Side-chain changes in a minibinder for ribosomal protein uS15

The target, small ribosomal subunit protein uS15 from Pseudomonadota: MSLSTEKKAAIVAEFGRDAKDTGSSEVQIALLTAQINHLQAHFAEHKKDHHGRRGLLRMVSRRRKLLDYLKRTDLALYQSTIARLGLRR

The starting design, a 69-residue minibinder: SEEKMQELKELIDDVITLTDDIRLLKKAYDAMGDNPEDKENKKMAKRMYEEYKKMKEETIEKIKELLAQ

In silico complex, binder last:
Amino acid sequence: MSLSTEKKAAIVAEFGRDAKDTGSSEVQIALLTAQINHLQAHFAEHKKDHHGRRGLLRMVSRRRKLLDYLKRTDLALYQSTIARLGLRR
Amino acid sequence: SEEKMQELKELIDDVITLTDDIRLLKKAYDAMGDNPEDKENKKMAKRMYEEYKKMKEETIEKIKELLAQ
């Protein structure tokens, strides 16, 4: 399951330092958040997709690890990312 | 103090992110049935939910201790 190329590019542009910044922690957290939300909507329509539910759990776990890492390495960016994630809802 | 307020903000932000994770995990757990395909996924979701809830509870206790100073 994945987001469209256009939506991924928009997230990179919003959260990254430039259009090439696809690997930074804040970009990955933003991409995971969008993917989690997309997959949640998918499960509301497709309740029998049991394999995809494991993927959701893995994404939540990965996002938690990245959030903890970002807090440890750049607290200001961690707090900014949290605020911006709320704005994307 | 300035240091106390910064620490409080950090702890509150931690509670916010943990609460969102816990919400997602509970929704996932509640949506799963007792069929074999969900058995392992339910175990994973429950383990993660309990872990994150414990982390949230510990963070809230730190907030209470800070406010009591």

The site on uS15 is mostly helical and rich in positive charge. A hydrophobic patch around the target's Leu57 and Val60 lies among arginines, including Arg63 and Arg64, and the surface continues past Lys71 and Tyr78 to a tail ending in Arg88 and Arg89. In the starting design, the binder's first helix reaches from the target's Val60 to Ile82, while its second helix follows the stretch from His50 to Arg64.

All structures and outcomes here are computed predictions about the interface, not measurements. Each candidate is made from the parent sequence, meaning the best design so far, and compared with it.

1. The first candidate has glutamate in place of Ala28, a first-helix residue that grazes the target's Leu56 and Leu57. With this change, predicted binding falls sharply, and the parent sequence stands. The candidate cannot be placed on the target with confidence, so its contacts are unknown. A plausible cause is the cost of pushing a larger, charged group against two leucines.

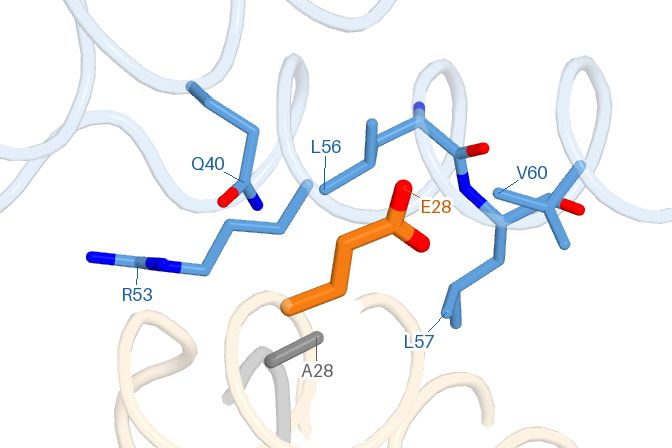
Glutamate (orange) in place of Ala28 (gray), laid onto the parent's pose, with target residues including Leu56 and Leu57 in blue. Each close-up shows one of several predicted models, with close polar atoms joined by dashes; the discussion ignores those that don't recur across predictions.

2. Glycine in place of Leu24 removes a first-helix side chain that rests against the target's Ile36, Gln40 and Val60. This candidate is predicted to be much the weaker binder, and leucine stays. Gly24 only brushes Gln40 and Leu56, while the binder's Met44 and Met48 lose contact with the target's Arg58 and Val60, respectively. Glycine probably leaves a hydrophobic gap and may also make the helix less stable.

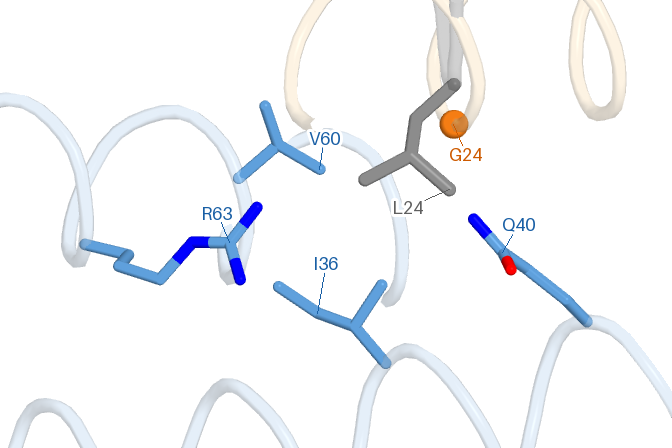
Glycine in place of Leu24, with the target's Ile36, Gln40, Val60 and Arg63.

3. Asp21, on the binder's first helix, forms salt bridges with the target's Arg63 and Arg64 and touches Val60. With alanine in place of Asp21, the binder's modelled hold loosens greatly, so aspartate is retained. No reliable pose emerges, but the likely loss is a negative charge positioned to serve both arginines at once.

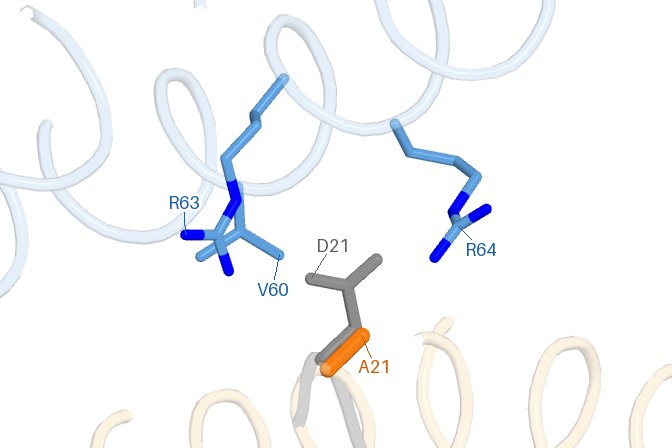
Alanine in place of Asp21, laid onto the parent's pose beside the target's Val60, Arg63 and Arg64.

4. Next door, the binder's Asp20 also makes a salt bridge with the target's Arg63. Alanine in place of Asp20 is predicted to benefit binding, and this candidate becomes the parent sequence. Ala20 has no consistent partner here, but the binder's Asp13 gains a salt bridge to the target's Arg88, and Leu24 meets the target's Leu56. The old bridge seems dispensable, and alanine, which favors helices, may help the first helix settle.

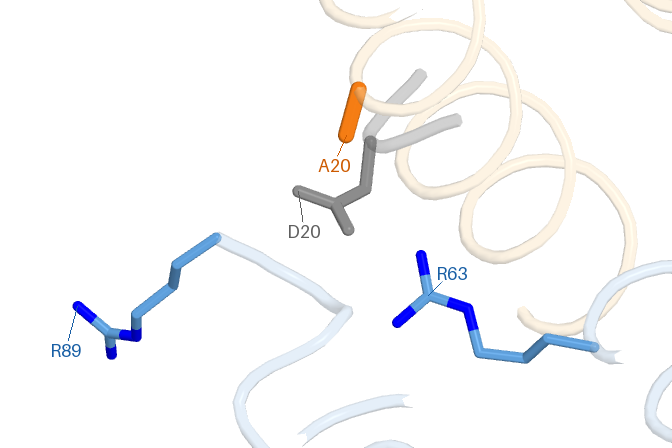
Alanine in place of Asp20, with the target's Arg63 and Arg89.

5. The binder's Ala28 now lies just within reach of the target's Arg53 and Leu57. Introduce tyrosine in place of Ala28 and what you get is a decline in predicted binding, so alanine remains. The ring lies against the target's Phe43 and Leu56, but the binder's Leu24 loses Leu56, and its Asn41 loses a hydrogen bond to Arg54. Together with the glutamate result, this suggests that position 28 has little room.

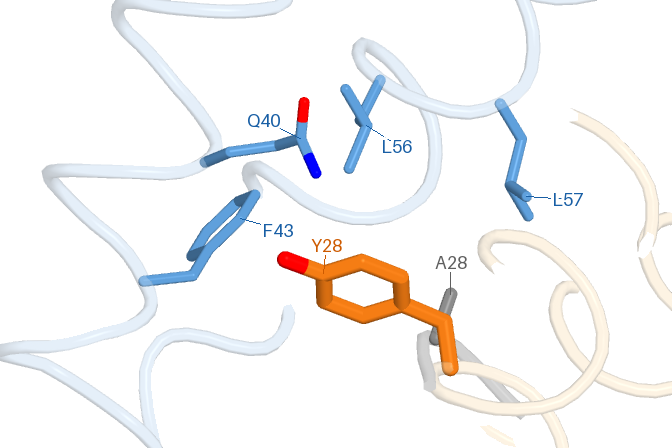
Tyrosine in place of Ala28, with the target's Gln40, Phe43, Leu56 and Leu57.

6. Two first-helix changes come together: arginine in place of Asp14 and serine in place of Ile16. Asp14 has a salt bridge to the target's Lys71 and a hydrogen bond to Tyr78, while Ile16 leans on Arg88. With both changes, predicted binding rises, and the pair is carried forward. Arg14 bridges to the target's Asp68, despite sitting near the positive Arg64 and Lys71. Ser16 keeps the Arg88 contact and hydrogen-bonds to the backbone of Arg89, although the binder's Asp13 slips off Ile82. Either new bond could account for the gain.

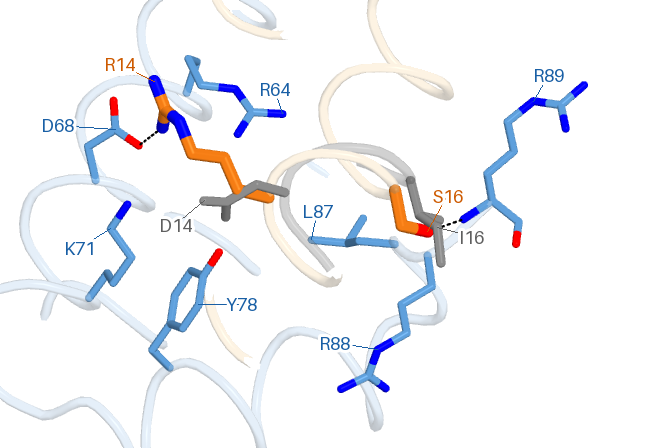
Arginine in place of Asp14 and serine in place of Ile16, with target residues including Asp68, Lys71, Arg88 and Arg89.

7. Threonine in place of Glu37 alters a second-helix residue in faint contact with the target's His51. The candidate is a far weaker binder in the prediction and is set aside. Thr37 hydrogen-bonds to the backbone of the target's Leu85 and Gly86 and touches Leu87, while the binder's Asp38 leaves His50 and its Met44 leaves Arg58. The new partners belong to a different part of the site, which suggests that the whole binder has shifted.

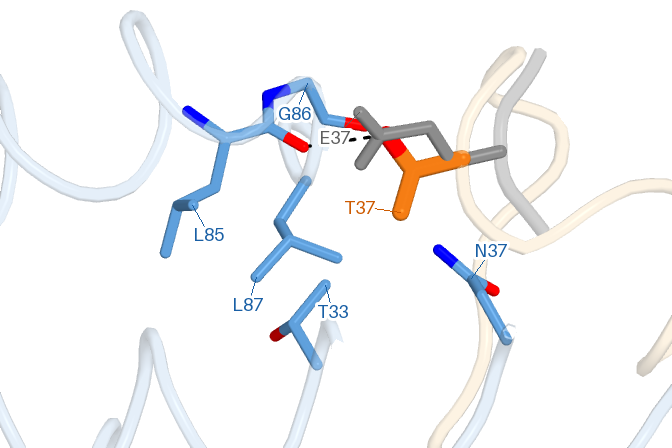
Threonine in place of Glu37, with the parent laid onto the new pose near the target's Leu85, Gly86 and Leu87.

8. Ala45, on the binder's second helix, sits against the target's Leu57. With leucine in place of Ala45, the computed hold becomes much looser, and the change is dropped. Leu45 hardly reaches Leu57, and the binder's Glu10, Asp21 and Leu24 lose their packing against Lys71, Val60 and Leu56, respectively. Leucine suits a hydrophobic patch chemically, but its bulk probably prevents a close fit.

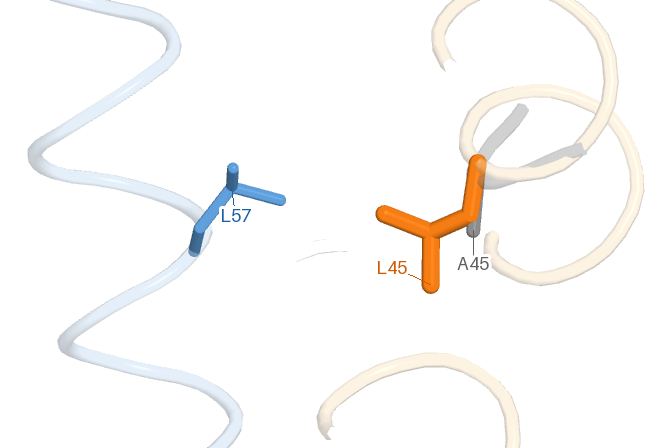
Leucine in place of Ala45, with the parent laid onto the new pose beside the target's Leu57.

9. This candidate has isoleucine back in place of Ser16 and serine in place of Thr17. Ser16 engages the target's Arg88 and Arg89, while Thr17 hydrogen-bonds to Arg64 and nestles against Ile82 and Leu87. The pair is predicted to be detrimental to binding and is not kept. Ile16 touches Arg88 but lacks the bond to Arg89. Ser17 preserves the Arg64 bonds but loses the hydrophobic contacts, presumably for want of threonine's methyl group. Either loss may outweigh a new hydrogen bond from the binder's Gln6 to the target's Gln79.

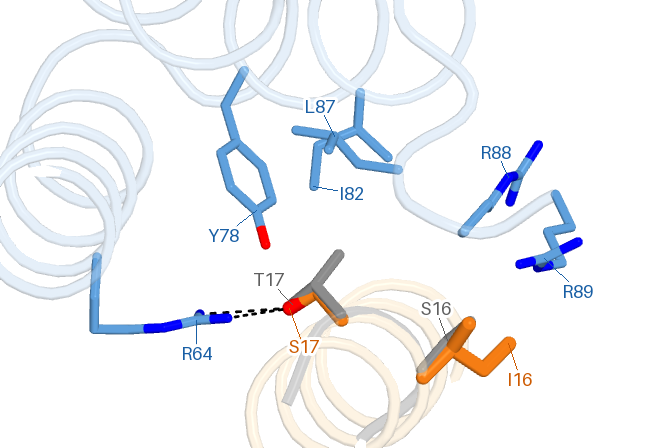
Isoleucine in place of Ser16 and serine in place of Thr17, with target residues including Arg64, Ile82, Leu87 and Arg89.

10. Glu10, on the binder's first helix, lies against the target's Lys71 and Leu75 and forms a salt bridge with the lysine. Put glycine in place of Glu10 and you get an improvement in modelled binding, making this the parent sequence. Gly10 only skims the target, but the binder's Asp13 now touches Tyr78, and Arg14 gains packing against Lys71 and a backbone hydrogen bond with Tyr78. Removing the side chain may let this part of the helix sit closer, although Asp21 loses the target's Val60 and Leu24 loses Leu56.

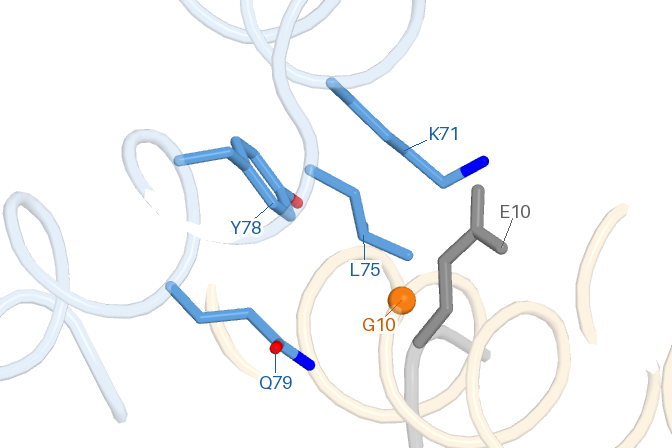
Glycine in place of Glu10, with the target's Lys71, Leu75, Tyr78 and Gln79.

11. Isoleucine in place of Leu25, on the first helix, comes with arginine in place of Glu37, on the second. Leu25 grazes the target's Leu57, and Glu37 rests on His50. With both changes, predicted binding stays about level, and the parent sequence stands. Ile25 fits more snugly against Leu57, while Arg37 finds no lasting partner. The binder's Asp21, Ala28 and Ala31 gain packing as Leu24 and Ala45 lose some, so the effects may cancel.

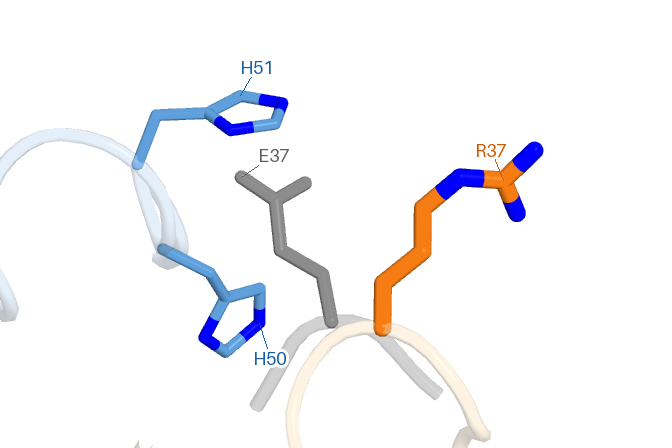
Arginine in place of Glu37, with the target's His50 and His51.

12. Phenylalanine in place of Tyr52 takes the hydroxyl off a second-helix ring that lies against the target's Arg64. The candidate is predicted to be neither clearly stronger nor weaker, and tyrosine stays. Phe52 keeps the Arg64 contact and adds Val60, suggesting that the ring matters more than its hydroxyl.

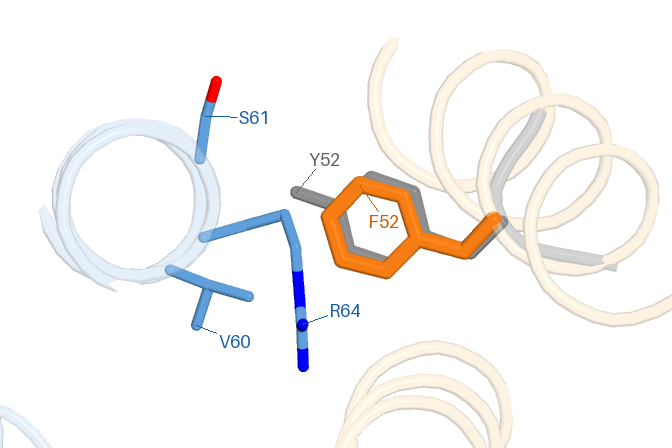
Phenylalanine in place of Tyr52, with the target's Val60, Ser61 and Arg64.

13. Gln6, early in the binder's first helix, makes only glancing contact with the target's Leu75 and Gln79. With phenylalanine in place of Gln6, the expected hold loosens markedly, and glutamine is retained. Phe6 finds no stable contact, while the binder's Asp13 loses Tyr78 and its Thr19 loses Arg89. These modest differences do not readily explain so large a drop.

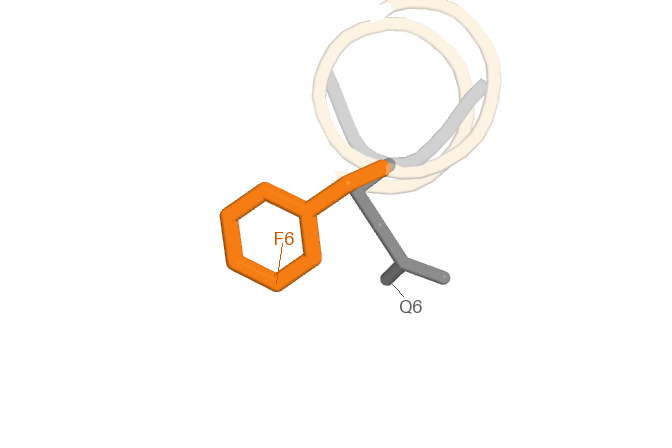
Phenylalanine in place of Gln6, with the parent laid onto the new pose and no target residue close enough to draw.

14. Glutamate in place of Met5 is paired with lysine in place of Arg14, both on the first helix. Met5 has no regular target partner, whereas Arg14 engages the target's Asp68, Lys71 and Tyr78. The pair is predicted to be roughly neutral for binding and is not adopted. Glu5 also lacks a partner. Lys14 keeps Lys71 and Tyr78 but sheds both the Asp68 bridge and the close approach to the positive Arg64, perhaps an even trade. Elsewhere, the binder's Asp13 regains Ile82 and its Met55 loses Arg64.

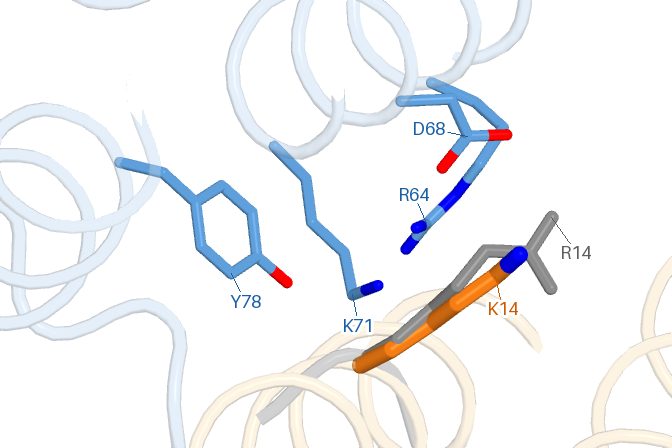
Lysine in place of Arg14, with the target's Arg64, Asp68, Lys71 and Tyr78.

15. Lys9, on the binder's first helix, just brushes the target's Gln79. Introduce arginine in place of Lys9 and you get no real shift in computed binding, so lysine remains. Arg9 touches Gln79 just as lightly, and the binder's Asp21 recovers its contact with Val60. This peripheral position seems to accept either long, positive side chain.

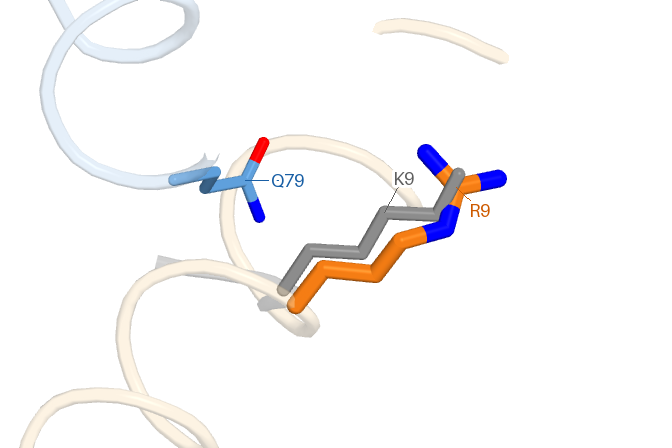
Arginine in place of Lys9, with the target's Gln79.

16. Leucine in place of Ala45 returns, now in the parent sequence carrying Gly10, where the alanine still rests on the target's Leu57. With this change, predicted binding falls steeply, and alanine stays. No trustworthy pose is available this time, but a similar drop in two backgrounds supports the idea that leucine is too large here.

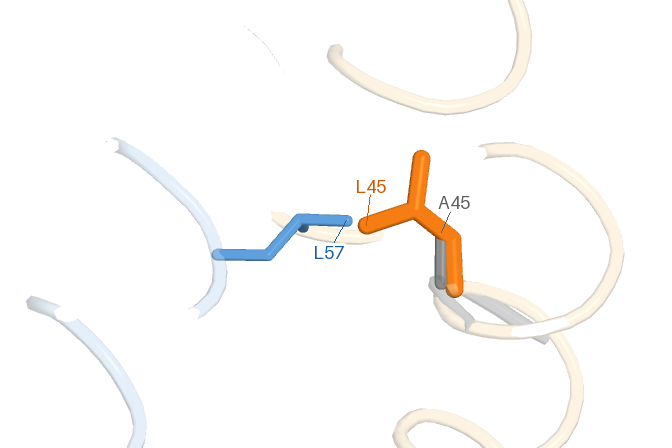
Leucine in place of Ala45, laid onto the parent's pose beside the target's Leu57.

17. Leucine in place of Met55 changes a second-helix residue that touches the target's Arg64. The candidate is expected to bind about as well as the parent sequence, which is retained. Leu55 makes no persistent target contact, so the methionine's contact probably contributes little.

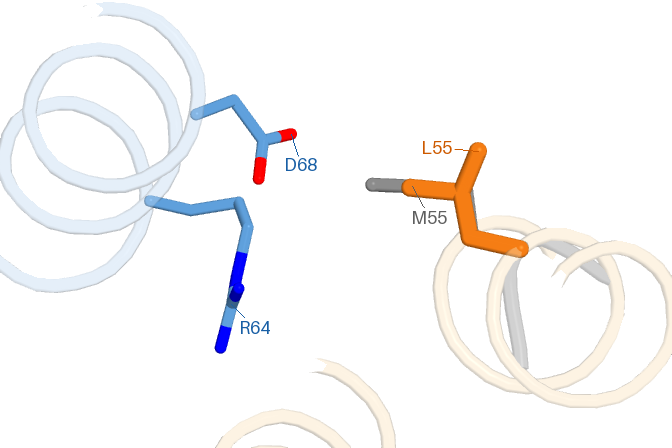
Leucine in place of Met55, with the target's Arg64 and Asp68.

The best design overall is candidate 10, which differs from the start by Gly10, Arg14, Ser16 and Ala20. Its interface is modelled with confidence, and its predicted binding is far better than that of the starting design.

Its sequence: SEEKMQELKGLIDRVSTLTADIRLLKKAYDAMGDNPEDKENKKMAKRMYEEYKKMKEETIEKIKELLAQ

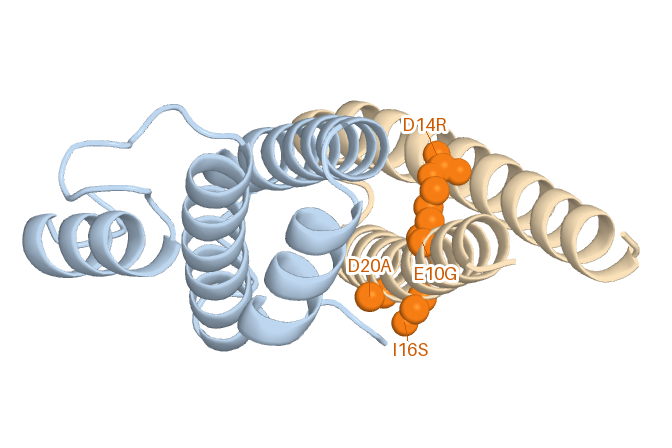
The whole final complex, with the target in pale blue, the binder in pale orange and the side chains that differ from the start as orange spheres.

Against uS15, the predictions favor a binder anchored by the middle of its first helix. That means aspartate at position 21 to pair with the target's Arg63 and Arg64, and a hydrophobic side chain such as leucine at 24 to cover Gln40 and Val60. They also favor serine at 16 with threonine at 17, which together engage the target's Arg64, Ile82 and tail, although neither is tested alone. Position 14 appears to accept arginine or lysine. On the second helix, Met44 and Met48 cover the target's Leu57 but are never varied, and either tyrosine or phenylalanine serves at 52.

Small side chains matter too. The predictions prefer alanine at binder positions 28 and 45, facing the target's Leu57, and they prefer glycine at 10 and alanine at 20 to acidic residues that form salt bridges. Even on this positive surface, negative charge seems to help only where it is well placed. They argue against stripping the side chains at 21 or 24, adding bulk at 28 or 45, and using phenylalanine at 6 or threonine at 37, where even a lightly engaged residue proves sensitive to change.